# Redesigning a minibinder for a bacterial GNAT acetyltransferase

The target is a bacterial acetyltransferase of the GNAT family.

Target sequence: MGRELVIHALSRAKDLGVRRVGIGMIAQDTELKDWYRRIGFTEGETKAFPHLPFGVTFMSYDLEKGMPKSRY

Starting binder: MYYVQLRIKGETFRRRIPDKNAEAYRAAAKYRQKVKGVDFIAGIGVYLEKDGEIIVDKEIMLLFLLANPNAPEPENLKEYLDAPREISVVKEN

In silico complex, binder last:
């Protein structure tokens, strides 16, 4: 399941000593934002960039708060 | 119905996207853009903060590129790390 891929990525990031994992995504894709929020990501700023026809929303996960709950 | 699609090692991974977002995802697939110095691929950019700096990890980037609510977990992830990627938007009626 896709949630498990994110948990795998976060676990590897923690093993590498990463403090925070951020992702940028297409701002109008609210379903994807909601999905990442349910995993435990926090929504940050949304920015426009000159050569992109879409806004970019940045979301992040603070690894010091622990790993997301596993689902099986 | 629209999908953003990744082809890698002869396999297809895709994520359904809302029709209203198809143009944005087509642009994202067509342009490889750097956002904050990190490749923004298929509408996804990944940033790893360590010791006040941004680092890059190929496995983590691949995992986020594949991730979506219904994505299956590939069995041989490491074989995909350096494989060529083809990204497109596909419409299916």
């Amino acid at each position: 399941m896709g949630r498990e891929l994110v948990i795998h990525a976060l676990s590897r990031a923690k093993d590498l000593g990463v403090r925070r994992v951020g992702i940028g995504m297409i701002a109008q894709d609210t379903e994807l934002k909601d999905w990442y929020r349910r995993i435990g990501f926090t929504e940050g700023e949304t920015k426009a960039f000159p050569h992109l026809p879409f806004g970019v929303t940045f979301m992040s996960y603070d690894l010091e708060k622990g790993m997301p709950k596993s689902r099986y | 119905m629209y999908y953003v699609q990744l082809r890698i090692k002869g396999e297809t991974f895709r994520r359904r996207i809302p029709d209203k977002n198809a143009e944005a995802y087509r642009a994202a697939a067509k342009y490889r853009q750097k956002v904050k110095g990190v490749d923004f691929i298929a509408g996804i950019g990944v940033y790893l903060e360590k010791d006040g700096e941004i680092i890059v990890d190929k496995e983590i980037m691949l995992l986020f590129l594949l991730a979506n609510p219904n994505a299956p977990e590939p069995e041989n992830l490491k074989e995909y790390l350096d494989a060529p990627r083809e990204i497109s938007v596909v419409k299916e009626n």

All structures and binding outcomes here are computed predictions, not measurements.

## Ile60→Asp

Ile60, in the binder's second helix, rests against target Arg12 and Ala13. How would you characterise the impact of Ile60→Asp on the bound state?

The predicted bound state is greatly destabilised, and the binder can no longer be placed reliably. The site probably needs a nonpolar side chain, despite the nearby arginine. The starting binder remains the current lead.

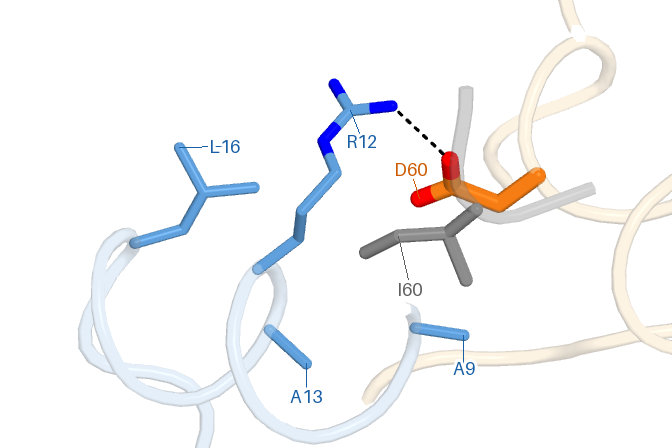
Ile60→Asp, with the old side chain gray, the new one orange, and target Ala9, Arg12, Ala13 and Leu16 blue. In every panel, a dashed line is a polar contact in that particular model; only those that persist from model to model count as bonds in the text.

## Val35→Met

Val35, in the binder's third strand, touches target Phe49 and Phe58. Is Val35→Met an improvement over the current lead?

No, predicted binding is on par, so valine stays. Methionine finds no lasting target contact, which suggests that valine's packing contributes little.

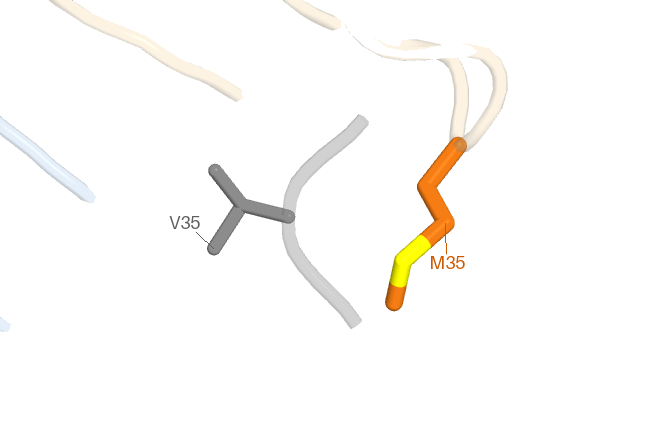
Val35→Met, with the old binder overlaid on the new pose.

## Ile60→Tyr

If we introduce Ile60→Tyr, where the isoleucine meets target Arg12 and Ala13, should we expect the binder to improve?

No, expect a steep decline, again without a dependable pose. Since both aspartate and tyrosine fail, the site seems to need a side chain that is compact as well as nonpolar.

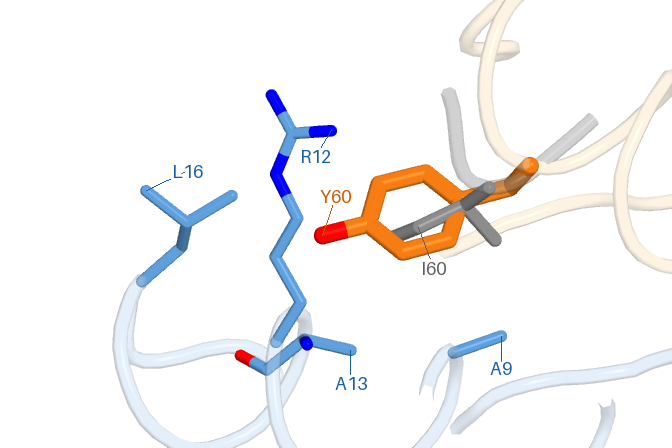
Ile60→Tyr beside target Ala9, Arg12, Ala13 and Leu16.

## Leu63→Phe

Leu63, in the binder's second helix, lies against target His8 and Ala9. Does binding go up, down or stay flat after Leu63→Phe?

Predicted binding goes down. Phenylalanine has the same partners, so the contacts alone do not explain the loss.

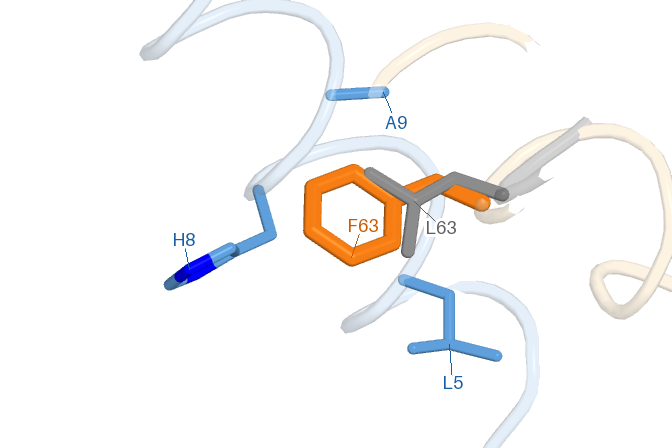
Leu63→Phe near target Leu5, His8 and Ala9.

## Gly45→Ala + Glu73→Met

Gly45, in the binder's fourth strand, shares a backbone hydrogen bond with target Gly24, while binder loop residue Glu73 touches target Leu5. What does Gly45→Ala + Glu73→Met do to the bound state?

The modelled bound state is greatly stabilised, and this design becomes the current lead. Ala45 keeps the backbone bond, and Met73 spreads across target Glu4, Leu5 and His8. Methionine may cover this helix better while removing a negative charge near Glu4, and alanine may stiffen the strand. Neither can be credited alone.

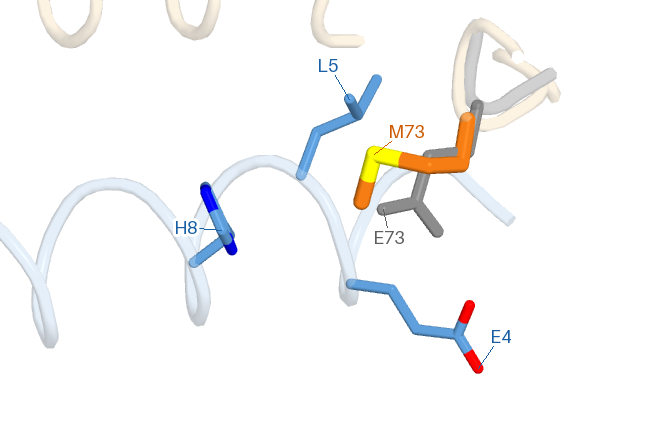
Glu73→Met against target Glu4, Leu5 and His8.

## Ala27→Tyr

Ala27, in the binder's first helix, touches target Pro53. Does Ala27→Tyr improve on the current lead?

Yes, it is a predicted improvement and is carried forward. Tyrosine contacts target Pro53 and Phe54 and hydrogen-bonds to the backbone of His51. Its longer reach into this loop probably outweighs binder Ala28 losing touch with target Phe54.

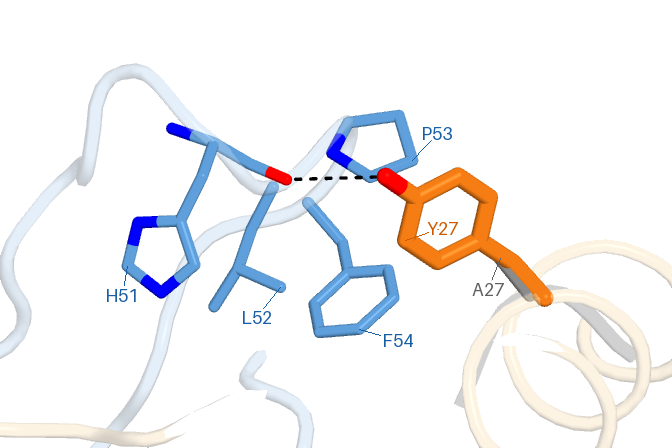
Ala27→Tyr beside target His51, Leu52, Pro53 and Phe54.

## Tyr47→Trp + Met73→Val

Tyr47, in the binder's fourth strand, pairs with the backbone of target Gly22 and touches Ile23 and Phe58. Binder Met73 covers target Glu4, Leu5 and His8. Should we expect a gain from Tyr47→Trp + Met73→Val?

No, expect a decline. Tryptophan keeps those contacts and adds target Gly24, but valine reaches only Leu5. Lost helix coverage is a plausible cause, though the larger ring may also cost something.

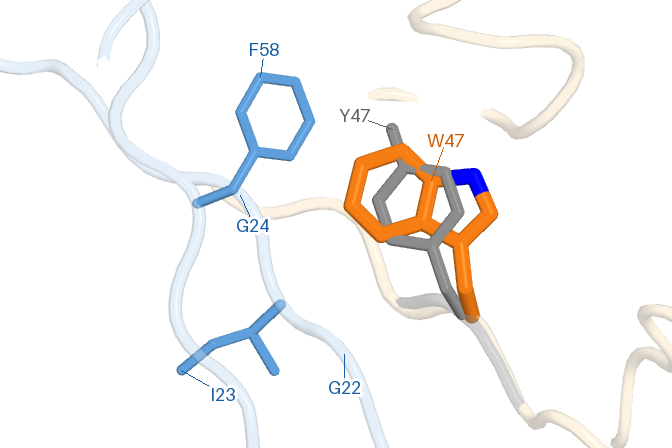
Tyr47→Trp near target Gly22, Ile23, Gly24 and Phe58.

## Val46→Ile + Glu49→Met

On that same binder strand, Val46 grazes target Val21 and Gly22. Binder Glu49 bonds to the backbone of target Arg19 and Arg20 and forms a salt bridge with Arg20. Is binding up, down or flat after Val46→Ile + Glu49→Met?

Down, by prediction. Isoleucine reaches target Ile23, and methionine keeps the backbone bonds but loses the salt bridge. Either the missing charge or the added bulk could be responsible.

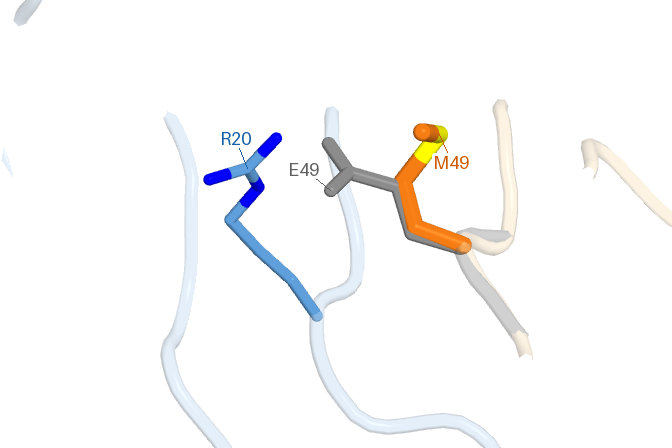
Glu49→Met beside target Arg20.

## Asn68→Ser

Asn68, in the binder's second helix, only brushes target Gly2 and Trp35. How does Asn68→Ser affect the bound state?

The computed bound state is essentially unaltered, so asparagine stays. Serine makes the same glancing contacts, apparently giving up little.

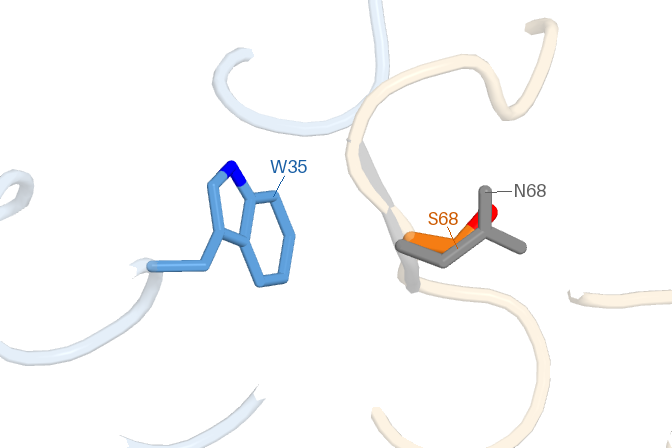
Asn68→Ser near target Trp35.

## Lys20→Ile

Lys20, in the binder's first helix, hydrogen-bonds through its backbone to target Gln28. Is Lys20→Ile better than the current lead?

No, it is predicted to be on par and is not kept. The bond survives, presumably because it needs no particular side chain.

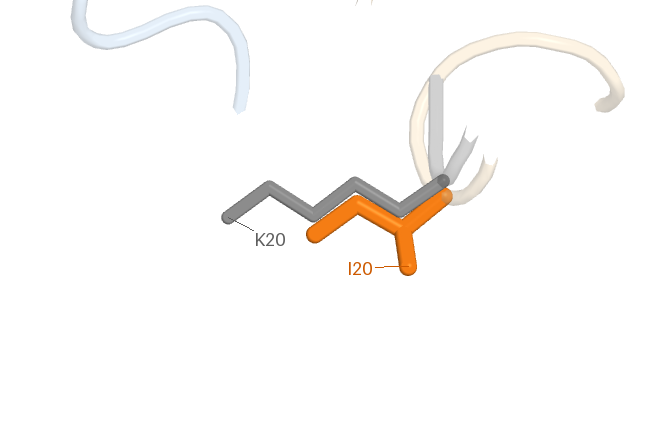
Lys20→Ile, with no target residue close enough to draw.

## Asn68→Tyr

If we introduce Asn68→Tyr, where the asparagine skims target Gly2 and Trp35, should the binder improve?

No, a decline is expected. Tyrosine reaches target Leu32, but packing elsewhere on target Arg12, Leu16 and Val18 is reduced. As small serine is tolerated, the bulky ring may be nudging the binder out of position.

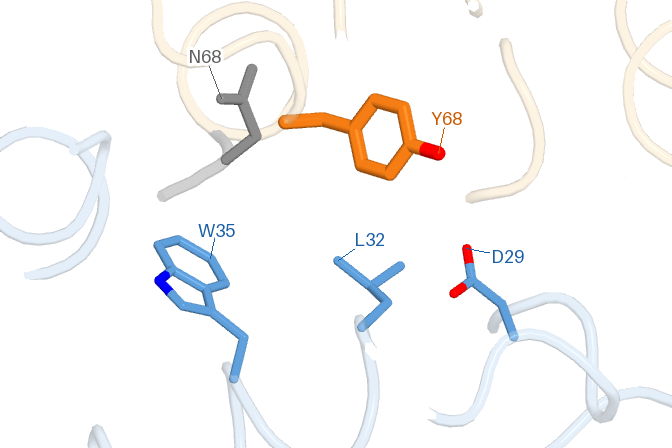
Asn68→Tyr near target Asp29, Leu32 and Trp35.

## Ala24→Ile + Asp57→Met

Ala24, in the binder's first helix, sits against target Ile26 and Phe54. Binder loop residue Asp57 touches target Leu16 and forms a salt bridge with Arg12. Up, down or flat: where does Ala24→Ile + Asp57→Met take binding?

Predicted binding goes sharply down. Methionine loses the bridge and only grazes Leu16. Isoleucine adds contact with target Gln28, but binder Lys20 and Asn21 lose their hydrogen bonds to it, and binder Tyr27 leaves target Phe54. Crowding at position 24 is plausible, although this pair cannot separate the causes.

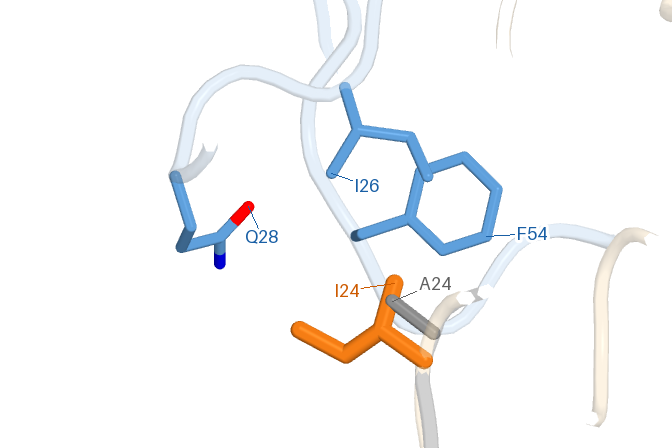
Ala24→Ile among target Ile26, Gln28 and Phe54.

## Leu66→Val

Leu66, in the binder's second helix, scarcely reaches target Leu5. How would you describe the effect of Leu66→Val on the bound state?

The modelled bound state is destabilised. Valine makes the same faint contact, so the cause may be indirect, since side chains that branch next to the backbone suit helices poorly.

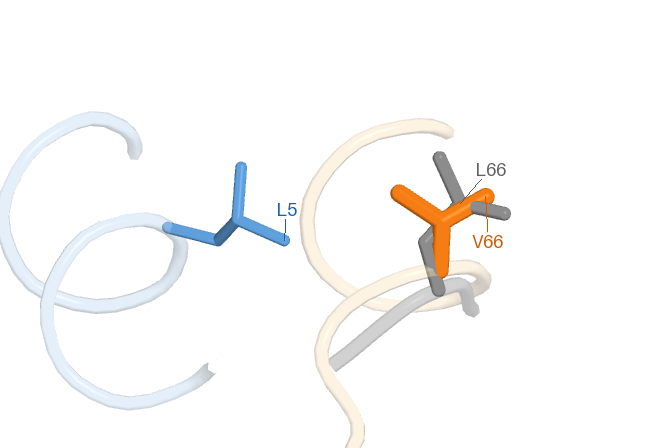
Leu66→Val near target Leu5.

## Phe64→Ala

Phe64, also in the binder's second helix, nestles among target Val6, Ala9, Val21, Ile23, Tyr36 and Phe41. Does Phe64→Ala improve on the current lead?

No, it is a predicted step backward. Alanine only brushes Tyr36, probably leaving this hydrophobic pocket unfilled.

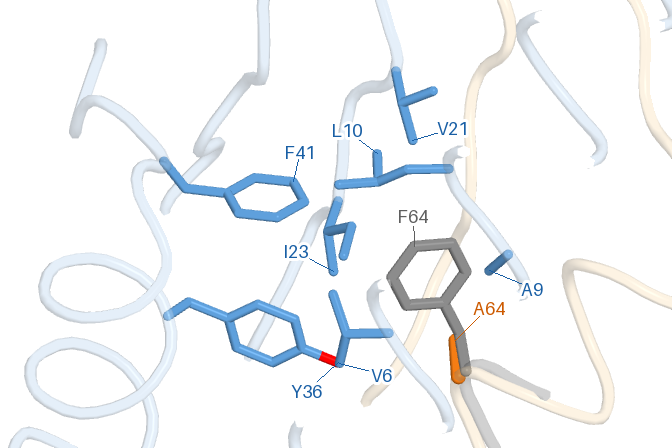
Phe64→Ala among target Val6, Ala9, Leu10, Val21, Ile23, Tyr36 and Phe41.

## Pro69→Val

Pro69, late in that binder helix, touches target Trp35 and shares a backbone hydrogen bond with Gly2. Should we expect Pro69→Val to help?

Yes, improvement is expected, and this design becomes the current lead. Valine holds no persistent target contact, but binder Asn68 gains a hydrogen bond to target Tyr36, and binder Asn21 settles against target Gln28. Removing proline's backbone constraint may let the binder seat better.

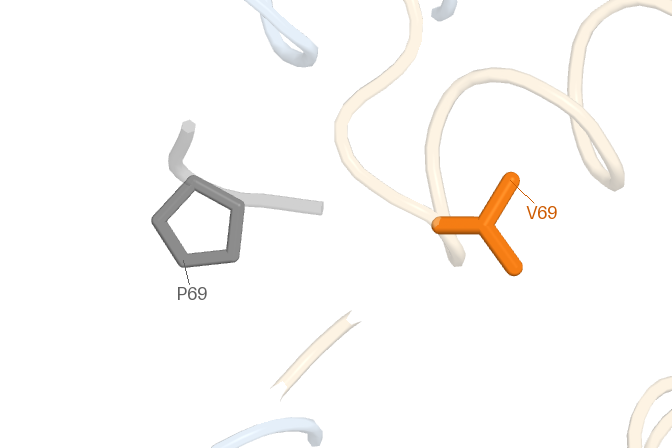
Pro69→Val, with the old binder overlaid on the new pose.

## Ala45→Val + Ala71→Lys

Binder Ala45 pairs with the backbone of target Gly24, while Ala71, in a binder loop, grazes target Met1 and Leu5. Is binding up, down or flat after Ala45→Val + Ala71→Lys?

Computed binding is down. Lysine only skims Leu5. Valine keeps the bond and presses on Gly24, while binder Phe40 trades target Met25 and Ile26 for Val56. Bulk at position 45 may disturb this packing, though lysine could share the blame.

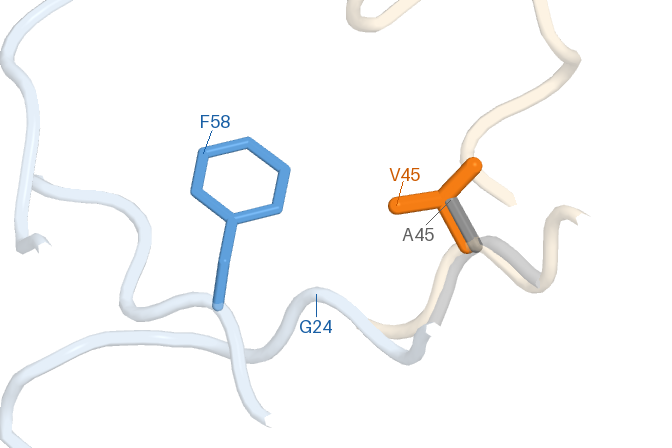
Ala45→Val beside target Gly24 and Phe58.

## Glu59→Gln

Glu59, in the binder's second helix, forms a salt bridge with target Arg12. What impact does Glu59→Gln have on the bound state?

Its predicted stability is about the same, so glutamate stays. Glutamine still leans on Arg12 without the bridge, suggesting that this charge adds little.

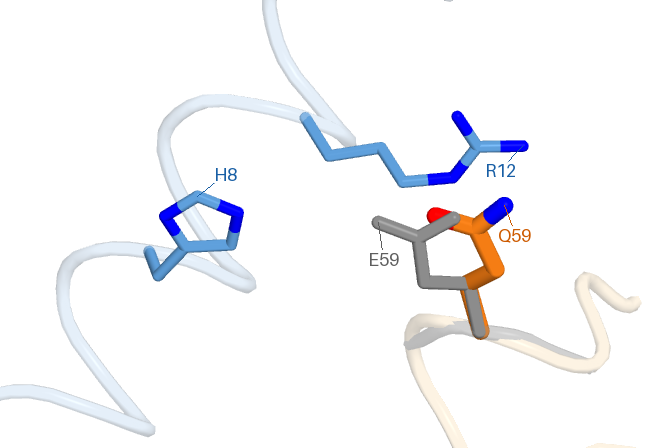
Glu59→Gln near target His8 and Arg12.

## Asp57→Lys

Binder Asp57 also bridges to target Arg12 and touches Leu16. If we reverse its charge with Asp57→Lys, should we expect improvement?

No, expect no meaningful change, and aspartate stays. Lysine retains only the Leu16 contact. The bridge thus looks dispensable, which casts more suspicion on Ala24→Ile in the earlier pair.

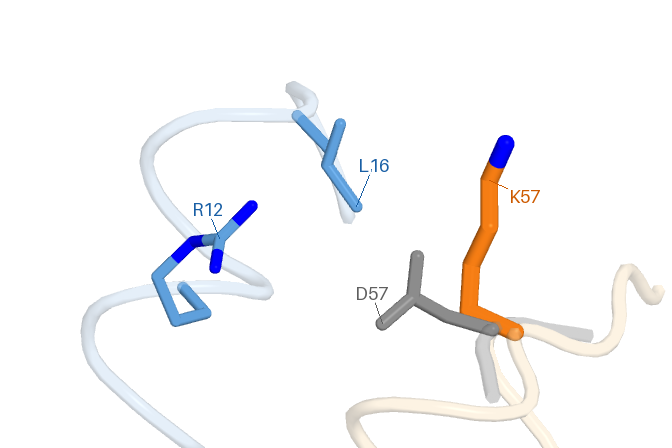
Asp57→Lys beside target Arg12 and Leu16.

## Tyr25→Val + Phe64→Met

Tyr25, in the binder's first helix, touches target Ile26 and hydrogen-bonds to Asp29, while binder Phe64 fills the hydrophobic pocket. Does Tyr25→Val + Phe64→Met promise a better binder?

No, expect a decline. Valine keeps only Ile26, and methionine misses target Val21 and Phe41. Either lost ring could explain the result.

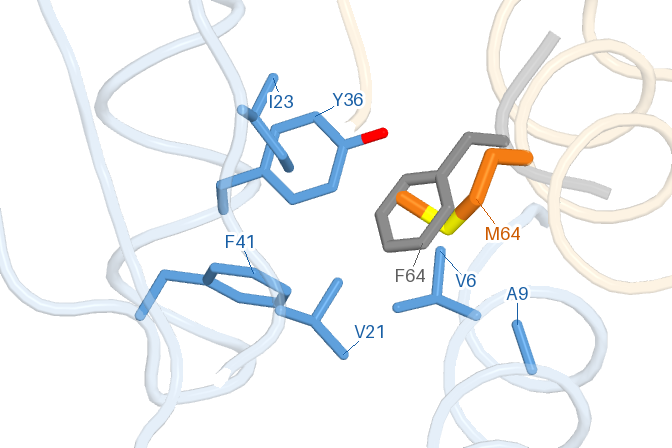
Phe64→Met among target Val6, Ala9, Val21, Ile23, Tyr36 and Phe41.

## What this target wants from a binder

The best design carries Ala27→Tyr + Gly45→Ala + Pro69→Val + Glu73→Met. Its interface is confidently modelled, and it is predicted to bind far better than the start.

Final binder: MYYVQLRIKGETFRRRIPDKNAEAYRYAAKYRQKVKGVDFIAGIAVYLEKDGEIIVDKEIMLLFLLANVNAPMPENLKEYLDAPREISVVKEN

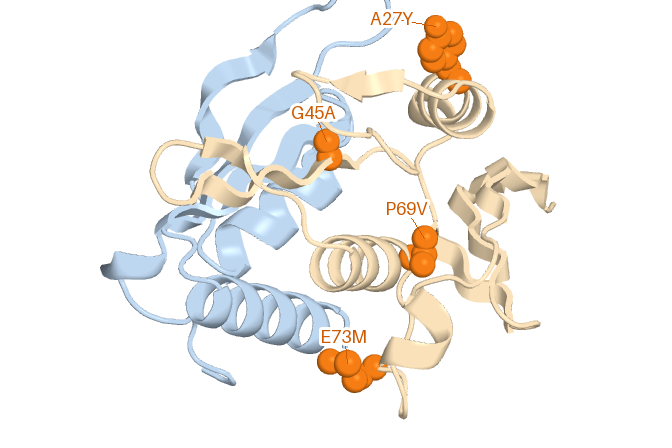
The final complex, with the target pale blue, the binder pale orange and the replaced side chains as orange spheres.

On the binder's second helix, the predictions favor well-fitted nonpolar side chains: isoleucine at 60, leucine at 63 and 66, and phenylalanine at 64 to fill the target's pocket. They prefer valine to proline at 69, and tyrosine to alanine at 27, facing the target's His51–Phe54 loop. The binder's fourth strand pairs with the target backbone through positions 45, 47 and 49, with alanine at 45 and methionine at loop position 73 favored as a pair.

The predictions disfavor aspartate or tyrosine at binder position 60, aromatic bulk at 63 or 68 and, less certainly, larger residues at 24 and 45. Either salt bridge to target Arg12 appears expendable by itself, so fit seems to matter more there than charge.